Shaping a nanobody against a bacterial response regulator

The starting design is a 126-residue nanobody that sits against helices and adjoining loops of a response regulator from a Deltaproteobacteria bacterium. Every structure and every verdict on binding here comes from computation, with no experiment behind it.

Target, possibly a single domain of the protein: MTTTTAEATILVVDDDADCRTILGHLLERSGYHTRRAASGEEAVRIALAEPIDVILLDVMMPGMDGFAVCEALHQAGKRIPIILLTARDDIDVRLEGMHRGVSEFLTKPINRIELLARVRAQLHIRDLARQLERVEGNLQALGHRTAPRS

Starting nanobody: QVQLQESGGGLVQAGGSLRLSCAASGNVDNLLEYGWYRQAPGKERELVASILVDVLTKYADSVKGRFTISRDNAKNTVYLQMNSLKPEDTAVYYCAATEQIYNPSLIPKPEDFDYWGQGTQVTVSS

The predicted pose of the binder on its target:
Amino acid sequence: MTTTTAEATILVVDDDADCRTILGHLLERSGYHTRRAASGEEAVRIALAEPIDVILLDVMMPGMDGFAVCEALHQAGKRIPIILLTARDDIDVRLEGMHRGVSEFLTKPINRIELLARVRAQLHIRDLARQLERVEGNLQALGHRTAPRS
Amino acid sequence: QVQLQESGGGLVQAGGSLRLSCAASGNVDNLLEYGWYRQAPGKERELVASILVDVLTKYADSVKGRFTISRDNAKNTVYLQMNSLKPEDTAVYYCAATEQIYNPSLIPKPEDFDYWGQGTQVTVSS
């Protein structure tokens, strides 16, 4: 029962100001808090400094592109779900190389239902992963007293 | 399916004002962008104004400062307030809507819109 994800913070990363504004407002009208970054460098700085629940990340940015952001966060040990925004023809080339650091791809044009469904799905997966980590931690604590005899 | 119904057109003297309304009905909850287009006799249909996600507005250069697009989400209605009207504004005005976000940085093209109204005539006399 994870009905509290509506308070989640989504980091919107796009070098285009209009795209950032539109995606941010769309998410905020649906109950999310947003942080916004105009570059890959800014996105990494925010994600390392603040609690971010999902990253919505444009692939094509000057300088540090979306894949470089994914790599930087992976190297820093951050496990934040990332949804990459891409044009359709870019996704086939990049998907295999980035799948381990990217939770989802979303191709333009974007509609409200698809965007919000993917954000909700990533939040639910994260919540389940956190619950599993709690259960595993509890079992390890019990395991010091009940470890297998081997 | 979405239906769009324009109203508020008519005859007005140059310098006057007119307010167009576009009522959206049907499966309207997923609409993201509305546009007003106009078509004068012998001319191509052209964008007048658009509003995306209730915050990003765009205007044709010929109407900037005179026309204002706005939306009332509770009524599912989009308005075009037209002030300081000129004979050159004479045209059939069409309401359009879409559920898609294509490229917010560009002027929306007619083919980006999935739904269209029947049009309302605006005639500005000198």

Numbering runs sequentially along each chain, without an antibody scheme. The binder's CDR2 loop lies on a target helix, with L52, V53, V55 and L56 covering a patch made of the target's D18, I22, H25 and L26. Binder D54 and K58 form salt bridges with target R29 and D18, respectively.

In CDR3, binder Q100 and Y102 rest on target P109, while I101 touches target I22 and I110 and makes a backbone-to-backbone hydrogen bond with the latter. Binder P104 sits against target D18, C19 and I22, and S105 hydrogen-bonds to target D16. From CDR1, binder N30 reaches target I113, and L32 meets target N111 and R112. Each trial makes a replacement in the best design so far and is judged against that design.

Trial 1. What does Y102I do in CDR3, where the binder's tyrosine rests on target P109?

Result: Predicted affinity falls sharply, and the starting design stays. The variant cannot be placed on the target with confidence. Aromatic rings often stack well on proline, and a branched isoleucine probably cannot supply the same flat face, hydrophobic though it is.

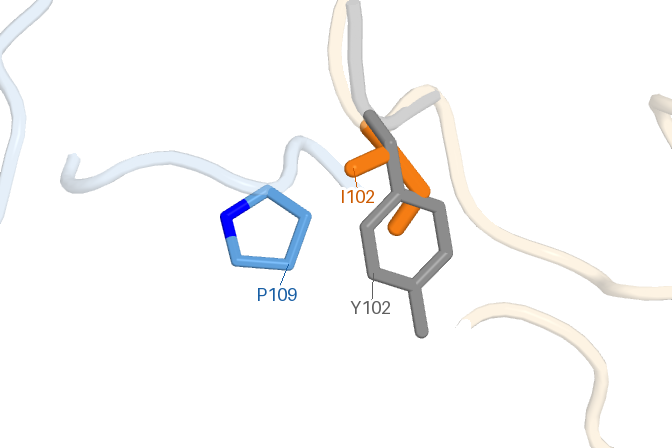
Y102I beside target P109, with the old side chain in gray, the new one in orange and target residues in blue. In every panel, a dashed line is a polar contact in that particular model; the text follows the consensus of the predictions, so the two can differ.

Trial 2. Binder S105 hydrogen-bonds to target D16. How does S105N fare?

Result: It is far inferior by the score and is dropped. No reliable pose emerges. Asparagine can also donate a hydrogen bond, but its amide is bulkier and reaches farther, so the spacing to D16 may suit only a short donor such as serine.

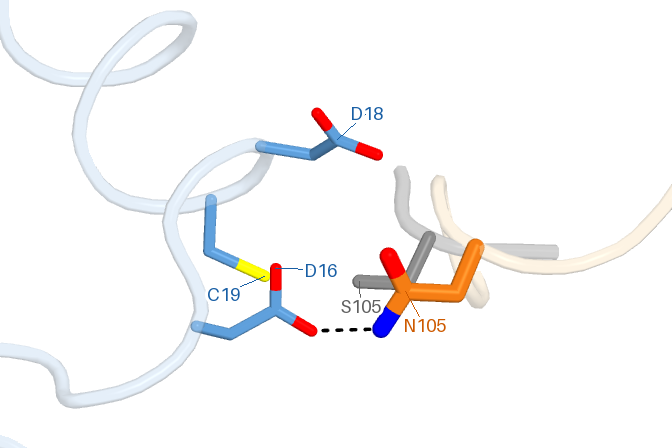
S105N with target D16, D18 and C19.

Trial 3. Binder Q100 lies against target P109. What follows from Q100L?

Result: Predicted binding is stronger, and L100 is carried forward. The leucine keeps the contact with P109 and also touches target N111, while over in CDR1, binder N30 gains a hydrogen bond to target R112. A nonpolar side chain plausibly suits the proline ring better than a polar amide does, though the new hydrogen bond may also contribute.

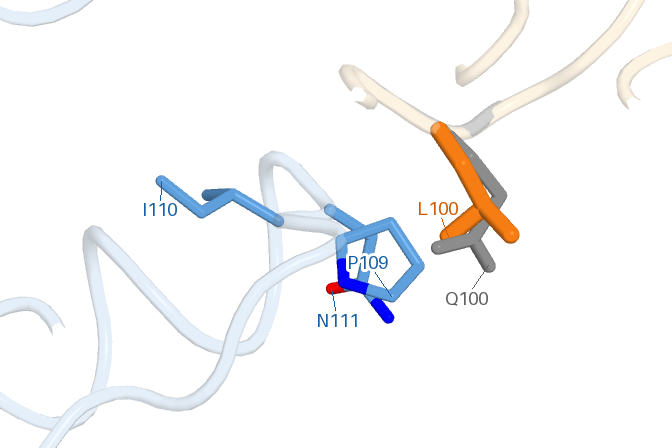
Q100L with target P109, I110 and N111.

Trial 4. In CDR2, binder L52 presses on target I22. What is the effect of L52S?

Result: The replacement is predicted to be strongly deleterious, so leucine stays. The model finds no convincing placement for this variant. A small, polar serine probably leaves the hydrophobic I22 without the close cover that leucine provides.

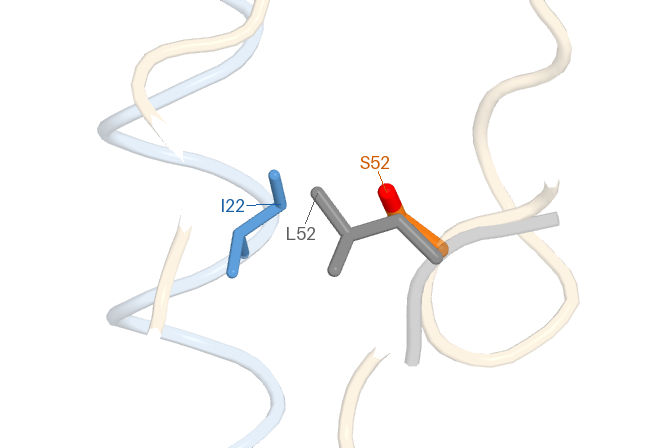
L52S next to target I22.

Trial 5. What about L52R, which puts a long, charged side chain in place of the binder leucine touching target I22?

Result: This variant is predicted to bind much more weakly and is set aside. The arginine still touches I22, so the contact alone does not explain the loss. It may bring a charge into nonpolar surroundings or fit them poorly. Together with the serine result, this suggests that the site wants a hydrophobic partner of about leucine's size.

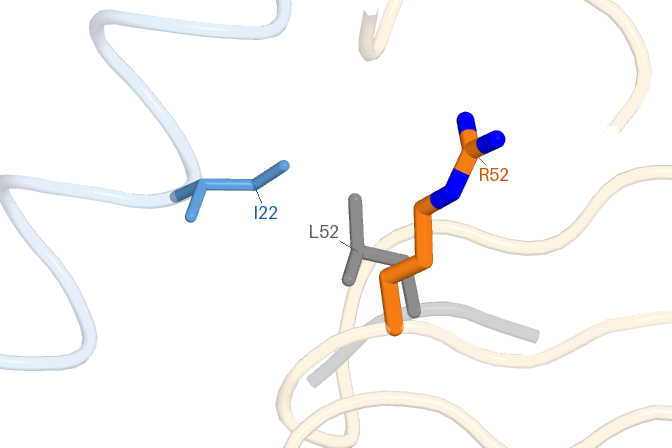
L52R next to target I22.

Trial 6. Binder L56 lies across target D18 and I22. How does L56R compare?

Result: Predicted affinity drops steeply, and L56 remains. The binding pose becomes uncertain. An arginine near an aspartate can look attractive, but D18 already pairs with binder K58. The extra charge may add little there while costing leucine's nonpolar fit against the helix.

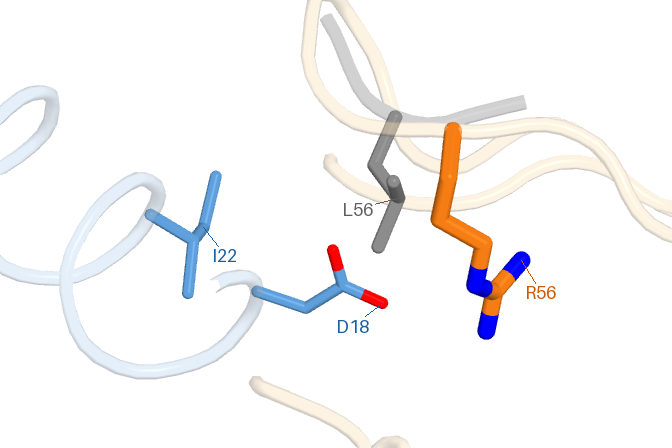
L56R with target D18 and I22.

Trial 7. Binder N103, in CDR3, only grazes target D16. What happens with N103G?

Result: Predicted binding is much weaker, with no trustworthy pose, and the asparagine is kept. So light a contact does not account for the loss. Glycine may loosen the stretch of loop that presents binder Y102, P104 and S105 to the target.

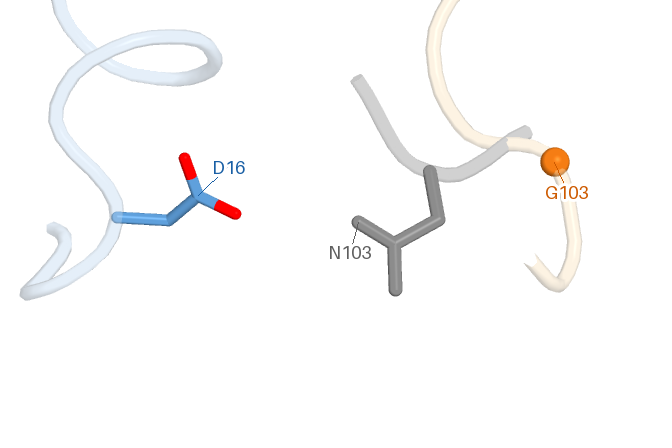
N103G near target D16.

Trial 8. Binder P104 nestles against target D18, C19 and I22. What does P104L bring?

Result: The variant is far inferior by the score, so proline stays. It does not settle into a dependable complex. Leucine is hydrophobic too, but it takes up more room and lacks the ring that restrains the backbone, and either difference could matter.

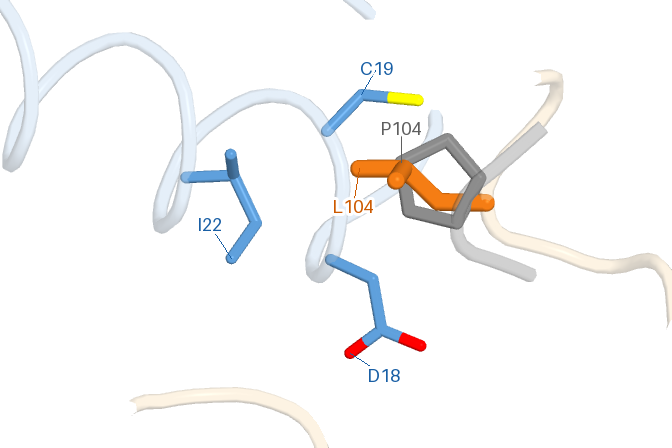
P104L with target D18, C19 and I22.

Trial 9. How does P104M do, with a flexible methionine replacing the same binder proline against target D18, C19 and I22?

Result: Predicted affinity falls a long way, and the replacement is discarded. Its placement is again doubtful. Methionine adapts to many cavities, so the result hints that this spot needs proline's compact shape or rigidity more than added hydrophobic bulk.

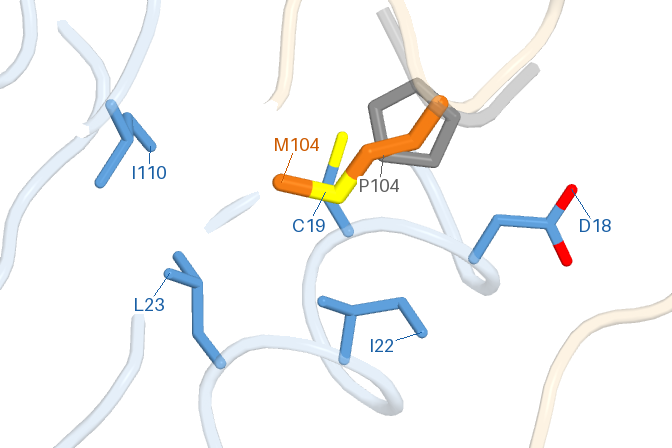
P104M among target D18, C19, I22, L23 and I110.

Trial 10. In the best design so far, binder L32 of CDR1 leans on target R112. What comes of L32I?

Result: The replacement is predicted to be beneficial, and I32 joins L100. The isoleucine still rests on R112. That arginine loses its hydrogen bond with binder N30 and gains one with the backbone of binder D29. Branching closer to the main chain may shift CDR1 into a better fit, although the contacts alone do not show why the exchange is favorable.

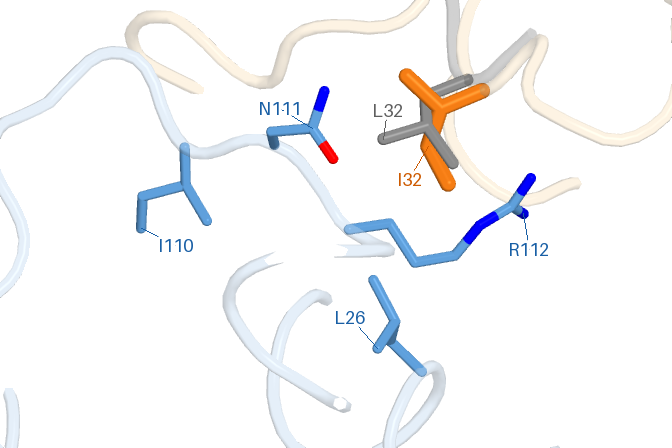
L32I with target L26, I110, N111 and R112.

Trial 11. What is the effect of L52G, which removes the binder side chain lying on target I22?

Result: Predicted binding is far weaker, and L52 is retained. No well-defined pose is found. Glycine, serine and arginine all do badly here, which supports the inference that I22 needs a substantial, uncharged, hydrophobic neighbor at this position.

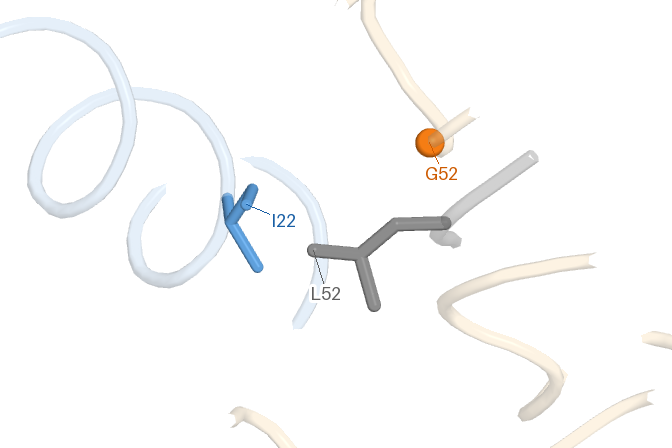
L52G next to target I22.

Trial 12. And P104G, which takes away the binder ring sitting against target D18, C19 and I22?

Result: It is predicted to be highly deleterious and is not kept. The variant has no credible docking position. Since a smaller residue does badly just as the larger ones do, crowding cannot be the whole explanation. Proline probably supplies both a snug fit and a fixed bend in CDR3.

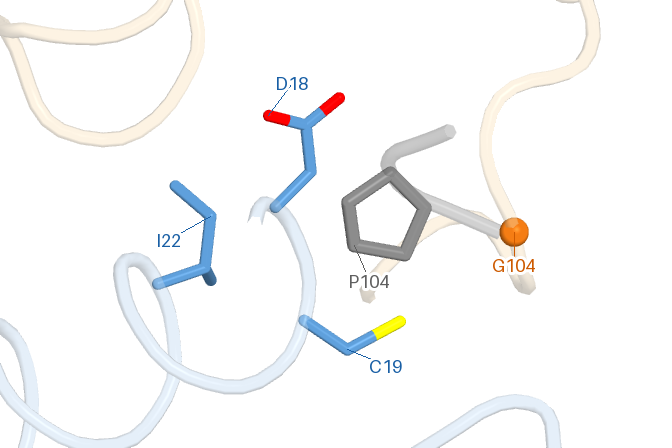
P104G laid onto the earlier design's pose, with target D18, C19 and I22.

Trial 13. Binder L31, in CDR1, just brushes target R112. How does L31Y turn out?

Result: The variant is predicted to bind far more weakly, so L31 stays. The model cannot position it reliably, and the faint original contact offers little explanation. The leucine may help organize CDR1 in a way that a larger aromatic ring disturbs.

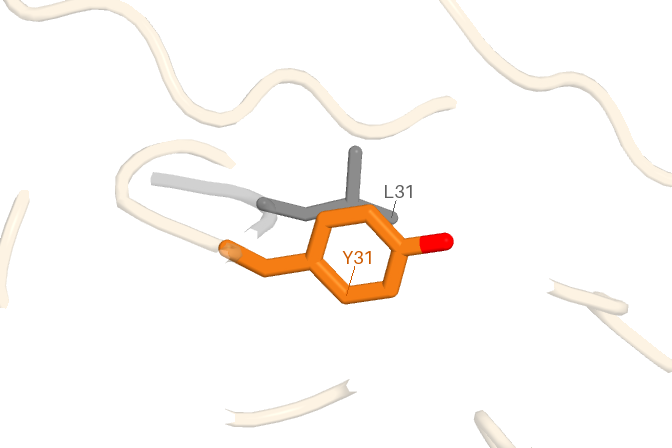
L31Y, with no target residue close enough to be drawn.

Trial 14. Binder V53 now touches target I22 and H25, and its backbone hydrogen-bonds to H25. What does V53G do?

Result: Predicted affinity rises, and G53 is carried forward with I32 and L100. The valine's side-chain contacts disappear, but the backbone hydrogen bond survives. Binder V55 gains contact with target T21 and I22, while binder L56 moves from I22 to T21. Removing the side chain seems to let CDR2 settle differently along the helix, perhaps helped by glycine's wider range of backbone angles.

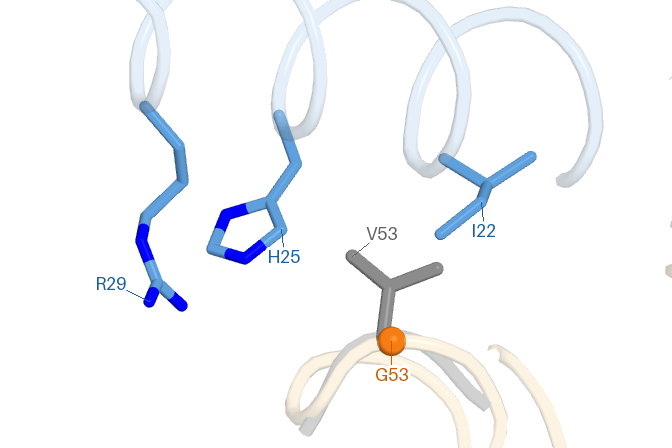
V53G with target I22, H25 and R29.

Trial 15. Binder L56 now rests on target D18 and T21. How does L56N fare?

Result: It is much inferior by the score, with no secure pose, and leucine is kept. Although both target neighbors are polar, neither asparagine here nor arginine earlier can stand in for leucine. Its nonpolar surface probably fits against their carbon atoms or supports the shape of CDR2.

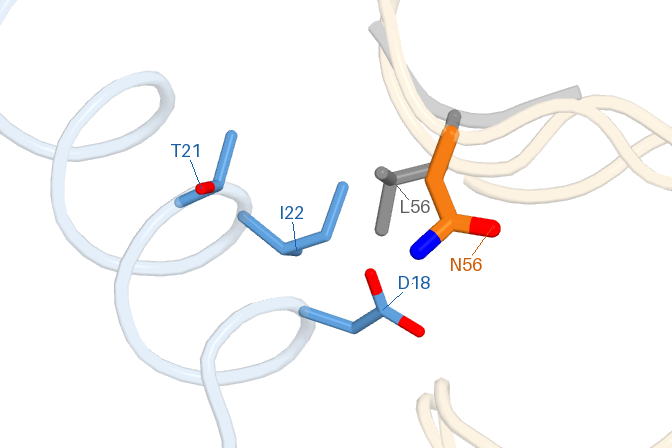
L56N with target D18, T21 and I22.

The best design overall combines L32I, V53G and Q100L. It is far superior to the start by the score, and its interface is modelled with confidence.

Final nanobody: QVQLQESGGGLVQAGGSLRLSCAASGNVDNLIEYGWYRQAPGKERELVASILGDVLTKYADSVKGRFTISRDNAKNTVYLQMNSLKPEDTAVYYCAATELIYNPSLIPKPEDFDYWGQGTQVTVSS

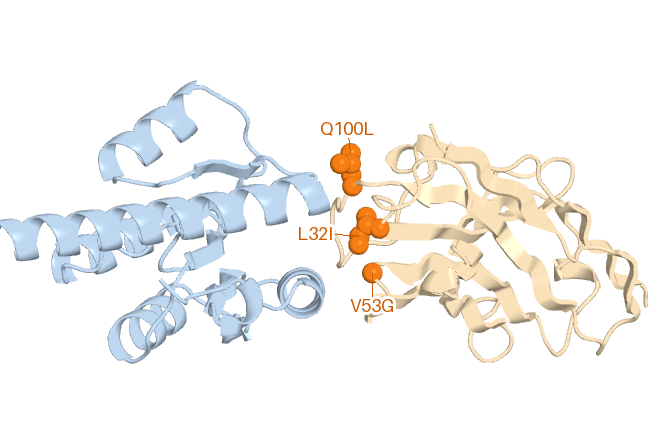
The whole final complex, with the target in pale blue, the binder in pale orange and the side chains that differ from the start as orange spheres.

On the target helix around I22, the predictions favor close, nonpolar cover. That means leucine at binder positions 52 and 56 and proline at 104, with glycine at 53 apparently letting binder V55 lie more fully against the helix. Along the target's stretch from P109 to R112, they favor binder L100 and the aromatic Y102 on the proline, and I32 against the arginine. Opposite target D16, they prefer the short serine at binder position 105.

The modelled interface also relies on polar contacts. The backbones of binder D29, G53 and I101 hydrogen-bond to target R112, H25 and I110, respectively, and binder D54 and K58 pair with target R29 and D18. These salt bridges and the I101 contacts persist from the start, though no replacement tests them directly.

The predictions argue against tiny or charged residues at binder position 52, polar or charged ones at 56, and giving up the ring at 102 or 104. They also favor leaving binder L31 and N103 in place, since residues that scarcely meet the target may still shape the loops that do.